The target is a putative response regulator from Methanocella.

Target sequence: MDRLLIVDDNIELLCLYKKMLSVQGKYDIAGMAGNGRDAVIKYKKLKKKPDLVLMDVNMPELDGISAAREIRRYDRGAKIIFVTAEQVYNSDMPPELSGASILRKPFSRAEFIGAIKQALKKRLDDDKN

Starting nanobody (VHH), numbered sequentially along the chain: EVQLVESGGGVVQPGGSLRLSCVASRIAVSKTGMAWYRQTPGNQRDWLATINYLGRTNYADSVKGRFTVSRDNAKNTVYLQMNSLRPEDTALYYCRDNYEGYWGQGTLVTVSS

The predicted pose of the binder on its target:
């Protein structure tokens, strides 16, 4: 089962993401975080690191880009999807976050699951090598 | 080493306005999230506002609608525009870089009649 850390300051969205993921039967929620600081702390504390982080960009205090940069300093191989309403492109991201994907809100269930599968596919290919 | 220098503090009457500046060196404000905090004696630093890497802003409920964070990339400076100031806003104001976690030394704002 692929292990996900899901991060968003909107608790209703976290519950929705959790529900959509559990219906698939392929995903385990390794953690949930309501802010960027807690996301970094939880990523570092997990004995078995998440296979993927779903990171909201626009959060109070420590934003998702800042949190993702801290995670990548700790674990250079961290896989991240930014989940955001913002009009943002990979070229706008810091170089430390190369390879991170962007999923724009609003999105369908199919778009949500598709983005996750695609991000995890790269890790599965690495395992076969 | 990153340095952050706040300025623009002073004494102002209730209802007044001030603009604080935070000049950064050895880090580009355009390439990091920047935040403003304030502190009264004996208390933790309270978060007030953030401008993130992409230029989006967030505010604590206590200052939303009265304070505005902005940045000027050419001057490598972040600003906090404070309007409708109240005696409760009296504090030492700090800027912080959200990537490396450096703090400025603070600038004092006193709101008194």
């Amino acid at each position: 089962m692929d292990r996900l850390l899901i991060v968003d300051d909107n608790i209703e969205l976290l519950c929705l993401y959790k529900k959509m993921l559990s219906v698939q039967g392929k995903y385990d929620i390794a953690g949930m975080a309501g802010n960027g600081r807690d996301a970094v702390i939880k990523y570092k504390k997990l004995k078995k690191k998440p296979d993927l982080v779903l990171m909201d960009v626009n959060m109070p205090e420590l934003d998702g880009i800042s949190a993702a940069r801290e995670i990548r300093r700790y674990d250079r191989g961290a896989k991240i999807i930014f989940v955001t309403a913002e009009q943002v492109y990979n070229s706008d991201m810091p170089p430390e976050l190369s390879g991170a994907s962007i999923l724009r809100k609003p999105f369908s269930r199919a778009e949500f699951i598709g983005a996750i599968k695609q991000a995890l596919k790269k890790r599965l290919d690495d395992d076969k090598n | 080493e990153v340095q952050l220098v706040e300025s623009g503090g002073g004494v102002v009457q209730p209802g007044g306005s001030l603009r604080l500046s935070c000049v950064a060196s050895r880090i580009a404000v355009s390439k990091t999230g920047m935040a403003w905090y304030r502190q009264t004696p004996g208390n933790q630093r309270d978060w007030l506002a953030t401008i993130n890497y992409l230029g989006r802003t967030n505010y604590a409920d206590s200052v939303k609608g009265r304070f505005t964070v902005s940045r000027d990339n050419a001057k490598n400076t972040v600003y906090l525009q404070m309007n409708s100031l109240r005696p409760e806003d009296t504090a030492l104001y700090y800027c912080r870089d959200n990537y490396e976690g450096y703090w400025g030394q603070g600038t004092l704002v006193t709101v008194s009649s």

All structures and binding outcomes described here are computed predictions, not measurements.

## Candidate 1: Gly33Arg

Gly33Arg, in the binder's CDR1, ranks far worse than the starting design, which remains the incumbent. Glycine only grazes target Asp63 and Ser66, and with arginine no reliable complex is predicted. Although arginine could in principle pair with the aspartate, there is probably too little room for it.

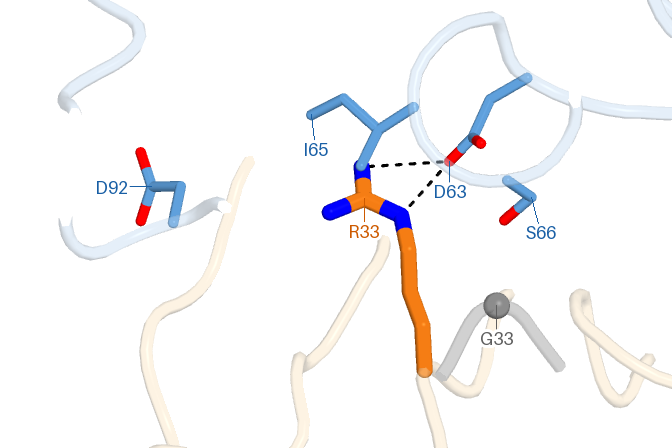
Gly33Arg beside target Asp63, Ile65, Ser66 and Asp92, with the old residue in gray, the new one in orange and target residues in blue. Only one of the repeated predictions is pictured each time, with dashes for its possible hydrogen bonds; the text counts only contacts that most of the models share.

## Candidate 2: Asn58Tyr

In CDR2, Asn58Tyr brings a large predicted loss. The binder's asparagine hydrogen-bonds to the target's own Asn58 and rests against target Pro60. Tyrosine leaves the binding mode uncertain, perhaps because its ring cannot fit against this loop.

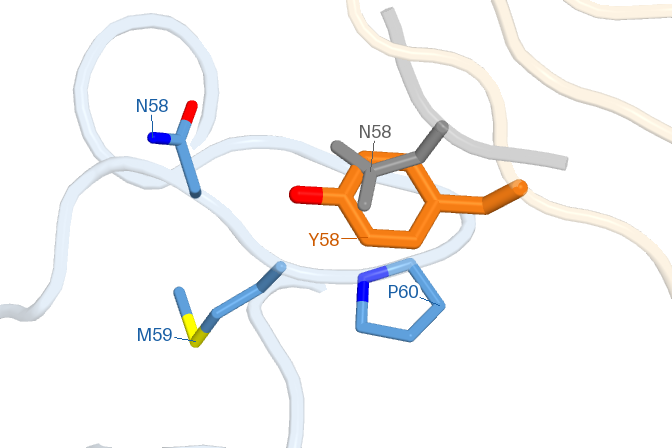
Binder Asn58Tyr with target Asn58, Met59 and Pro60.

## Candidate 3: Tyr53Ser

The CDR2 replacement Tyr53Ser ranks far worse. Tyrosine covers a nonpolar patch formed by target Ile65, Met93 and Pro94. The serine variant cannot be placed with confidence, which suggests that a small polar side chain leaves too much of this patch exposed.

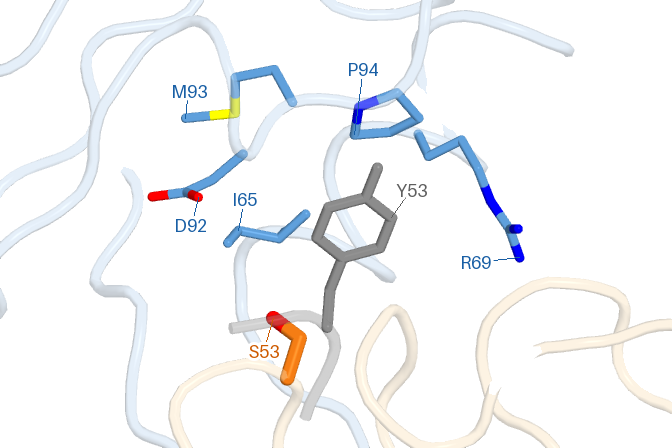
Tyr53Ser with target Ile65, Met93 and Pro94.

## Candidate 4: Asn98Asp

A large predicted loss follows Asn98Asp in CDR3. Asparagine hydrogen-bonds to the backbone of target Glu61 and lies against Leu62, whereas aspartate yields no dependable complex. The shapes are similar, so the likely causes are the lost amide donor and a negative charge near target Glu61 and Asp63.

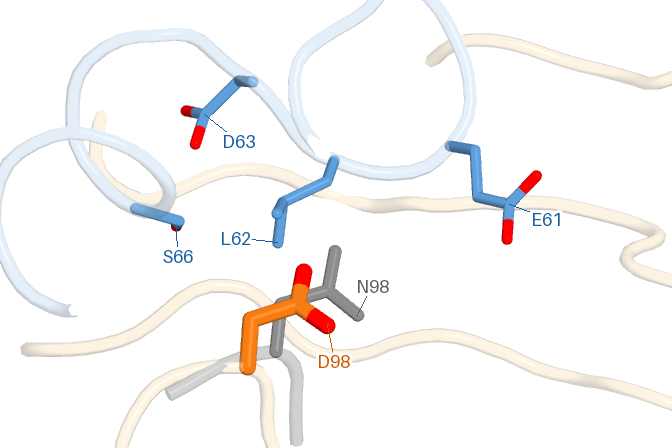
Asn98Asp with target Glu61, Leu62, Asp63 and Ser66.

## Candidate 5: Glu100Tyr

Glu100Tyr, also in CDR3, ranks worse. Glutamate forms a salt bridge with target Arg73, which the neutral tyrosine merely brushes. Elsewhere, binder Thr50 gains packing against target Glu61, and binder Leu54 loses it against target Val88. The missing charge pair may contribute to the loss, as may these shifts.

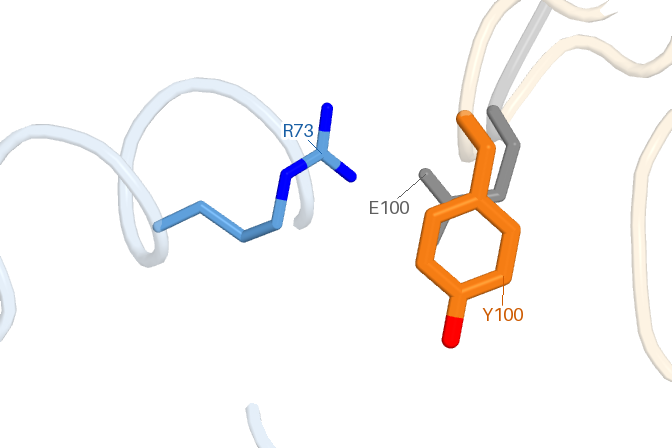
Glu100Tyr with target Arg73.

## Candidate 6: Thr50Phe

With Thr50Phe in CDR2, the design ranks far worse. Threonine hydrogen-bonds to the backbone of target Glu61. Phenylalanine has no hydroxyl and is much larger, and either difference could explain why no convincing complex emerges.

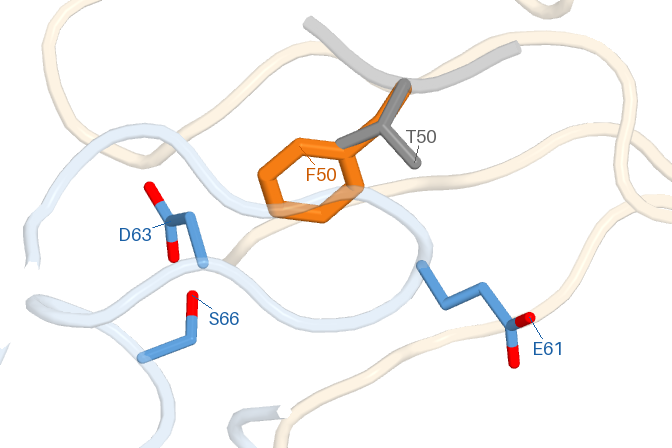
Thr50Phe with target Glu61, Asp63 and Ser66.

## Candidate 7: Asn58Thr

Asn58Thr gives a predicted gain, and this CDR2 variant becomes the incumbent. Threonine keeps the contact with target Pro60 but gives up the hydrogen bond to target Asn58, so the contacts alone do not explain the improvement. Taken with the tyrosine result, it suggests that compactness matters more here than that bond.

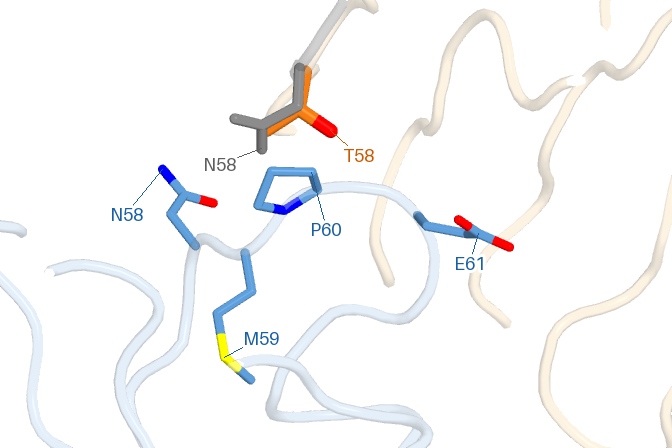
Binder Asn58Thr with target Asn58, Met59, Pro60 and Glu61.

## Candidate 8: Thr32His

Thr32His, in CDR1, leaves the ranking essentially unchanged and is not kept. Both side chains make only glancing contact with target Arg69. Binder Tyr53 gains packing against that arginine, to no evident benefit. Position 32 appears to be peripheral to the interface.

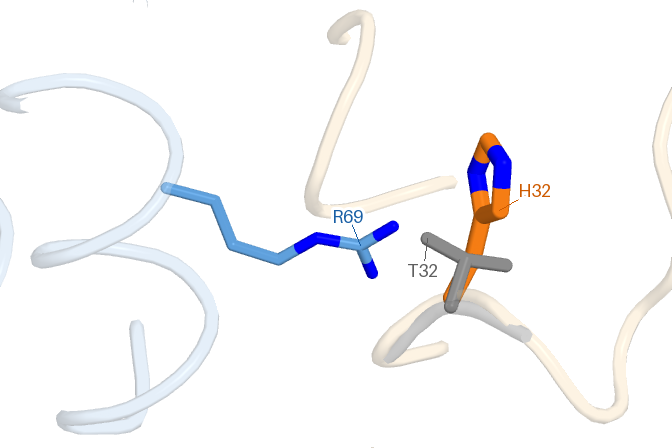
Thr32His with target Arg69.

## Candidate 9: Leu54Arg

Leu54Arg in CDR2 produces a large predicted loss. Leucine sits against target Ile65 and Val88, while the arginine variant has no well-defined bound position. A charged group is probably a poor match for these hydrocarbon side chains, even with acidic target residues nearby.

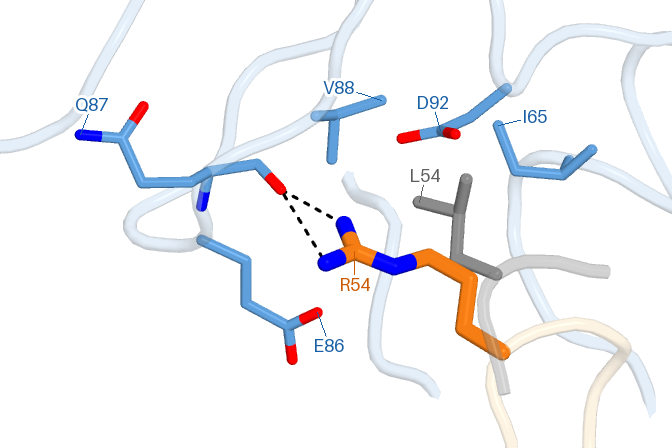
Leu54Arg with target Ile65, Glu86, Val88 and Asp92.

## Candidate 10: Thr50His

Thr50His ranks far worse than the incumbent. It removes the CDR2 hydroxyl that bonds to the backbone of target Glu61, and the resulting complex is unreliable. Histidine can form hydrogen bonds yet fares like phenylalanine, so the site seems to require threonine's size or geometry.

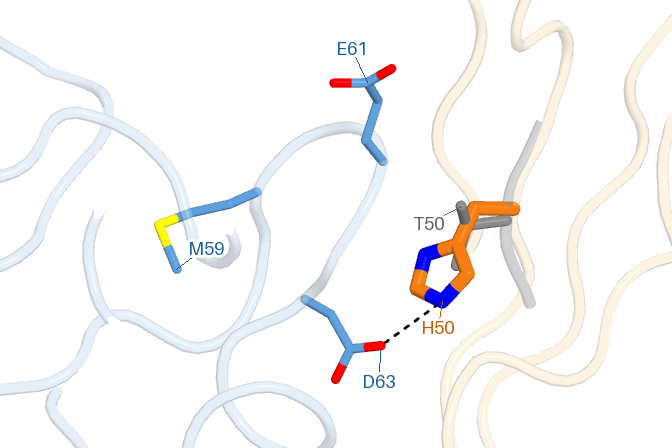
Thr50His with target Met59, Glu61 and Asp63.

## Candidate 11: Tyr53Asn

For Tyr53Asn, the predicted loss is large. The ring that lies across target Ile65, Met93 and Pro94 gives way to a short amide, and the binder can no longer be positioned confidently. Like serine, asparagine is presumably too small and polar for this surface.

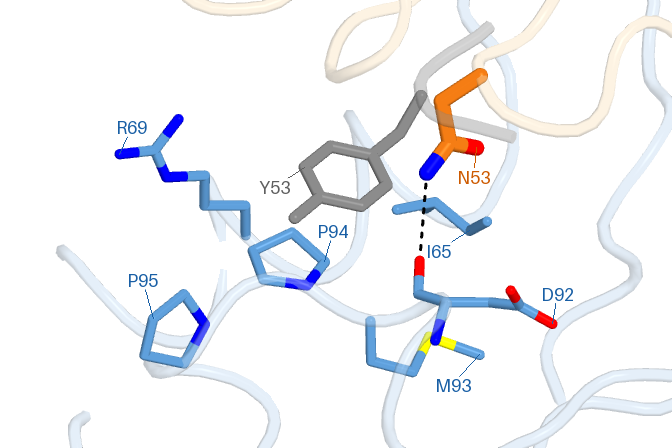
Tyr53Asn with target Ile65, Met93, Pro94 and Pro95.

## Candidate 12: Tyr53Ser

Tyr53Ser, now made in the incumbent carrying Thr58, again ranks far worse. This time the contacts can be read: serine scarcely reaches target Ile65 and loses the packing against Met93 and Pro94. Binder Glu100 regains its salt bridge with target Arg73, absent in the incumbent, but this apparently cannot make up for the uncovered patch.

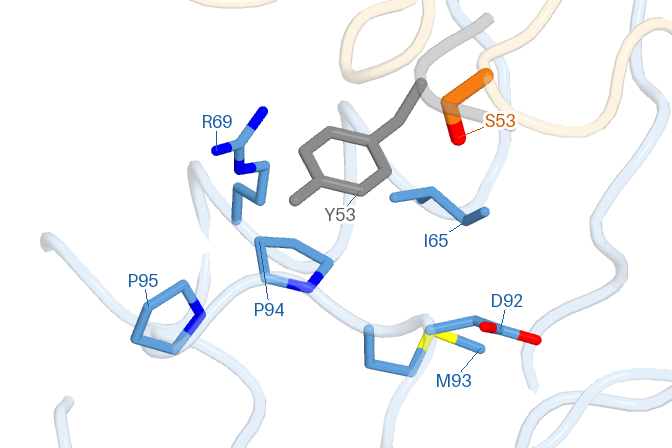
Tyr53Ser with target Ile65, Arg69, Met93 and Pro94.

## Candidate 13: Tyr53Ile

Tyr53Ile ranks worse, though by less than the serine and asparagine variants. Isoleucine retains packing against target Ile65 and Pro94 but misses Met93, and the bridge from binder Glu100 to target Arg73 reappears. The series suggests that nonpolar character does part of tyrosine's job, while the rest needs the reach of its ring.

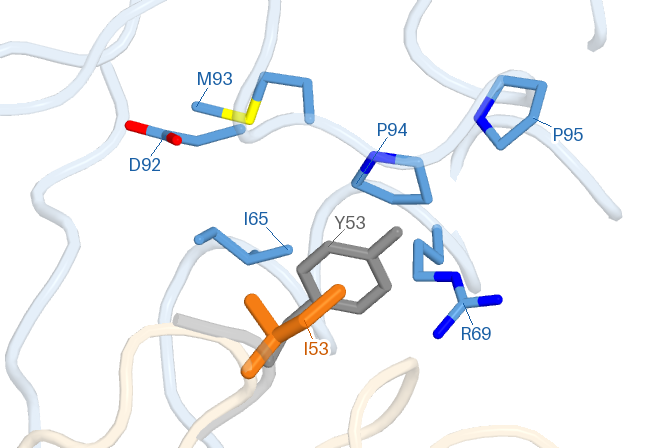
Tyr53Ile with target Ile65, Met93 and Pro94.

## Candidate 14: Asn98Phe

Asn98Phe in CDR3 ranks better and joins Thr58 in a new incumbent. The hydrogen bond to the backbone of target Glu61 disappears, but packing extends from Leu62 alone to Glu61, Leu62 and Ser66. The broader contact plausibly outweighs the bond. Since phenylalanine also lacks a side-chain donor, charge now seems the likelier cause of the loss with aspartate.

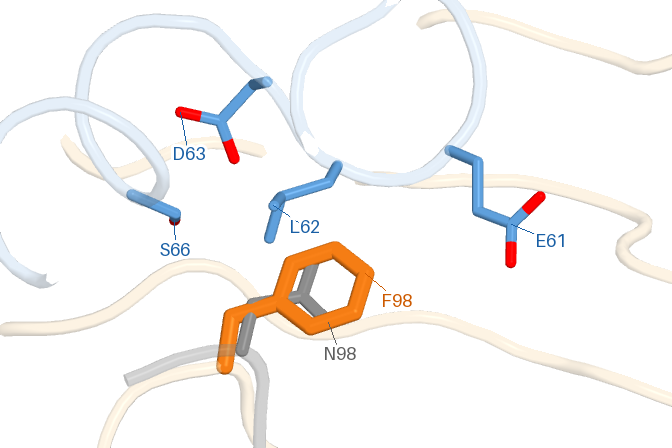
Asn98Phe with target Glu61, Leu62, Asp63 and Ser66.

## Candidate 15: Leu54Ser

Leu54Ser leads to a large predicted loss. In the current incumbent, this CDR2 leucine lies against target Ile65 and Asp92, and serine gives no trustworthy complex. With both a long charged residue and a small polar one disfavored, the position appears to need nonpolar bulk.

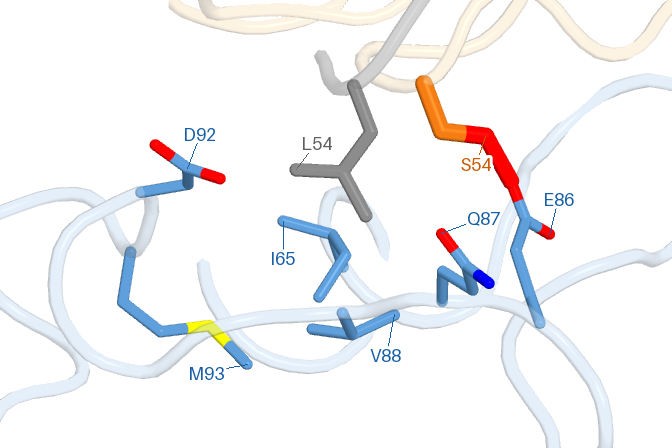
Leu54Ser with target Ile65, Val88, Asp92 and Met93.

## The final design

The best design is Asn58Thr + Asn98Phe, which ranks far better than the start and has a confidently predicted interface.

Final sequence: EVQLVESGGGVVQPGGSLRLSCVASRIAVSKTGMAWYRQTPGNQRDWLATINYLGRTTYADSVKGRFTVSRDNAKNTVYLQMNSLRPEDTALYYCRDFYEGYWGQGTLVTVSS

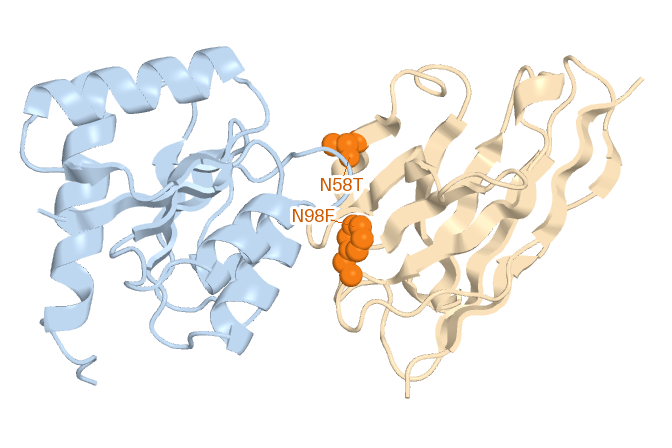
The final complex, with the target in pale blue, the binder in pale orange and the Asn58Thr and Asn98Phe side chains as orange spheres.

The predictions favor a binder that covers the target's nonpolar patch, with an aromatic Tyr53 over target Ile65, Met93 and Pro94 and an aliphatic Leu54 beside it. Along the target loop from Asn58 to Asp63, they favor a neutral ring at binder position 98 and small residues elsewhere: glycine at 33, a hydrogen-bonding threonine at 50 and a compact threonine at 58.

Other modelled contacts complete the interface, although no replacement tests them. Framework Tyr37 and Trp47 meet target Glu61, binder Asn52 hydrogen-bonds to target Asn58, and binder Arg56 forms a salt bridge with target Glu86. The backbones of binder Lys31 and Tyr99 bond to target Arg69 and Arg73, respectively.

On the binder, the predictions argue against arginine at 33, rings at 50 or 58, small polar residues at 53 or 54, a positive charge at 54 and a negative charge at 98. They also prefer glutamate to tyrosine at 100, although its salt bridge is absent from the final model.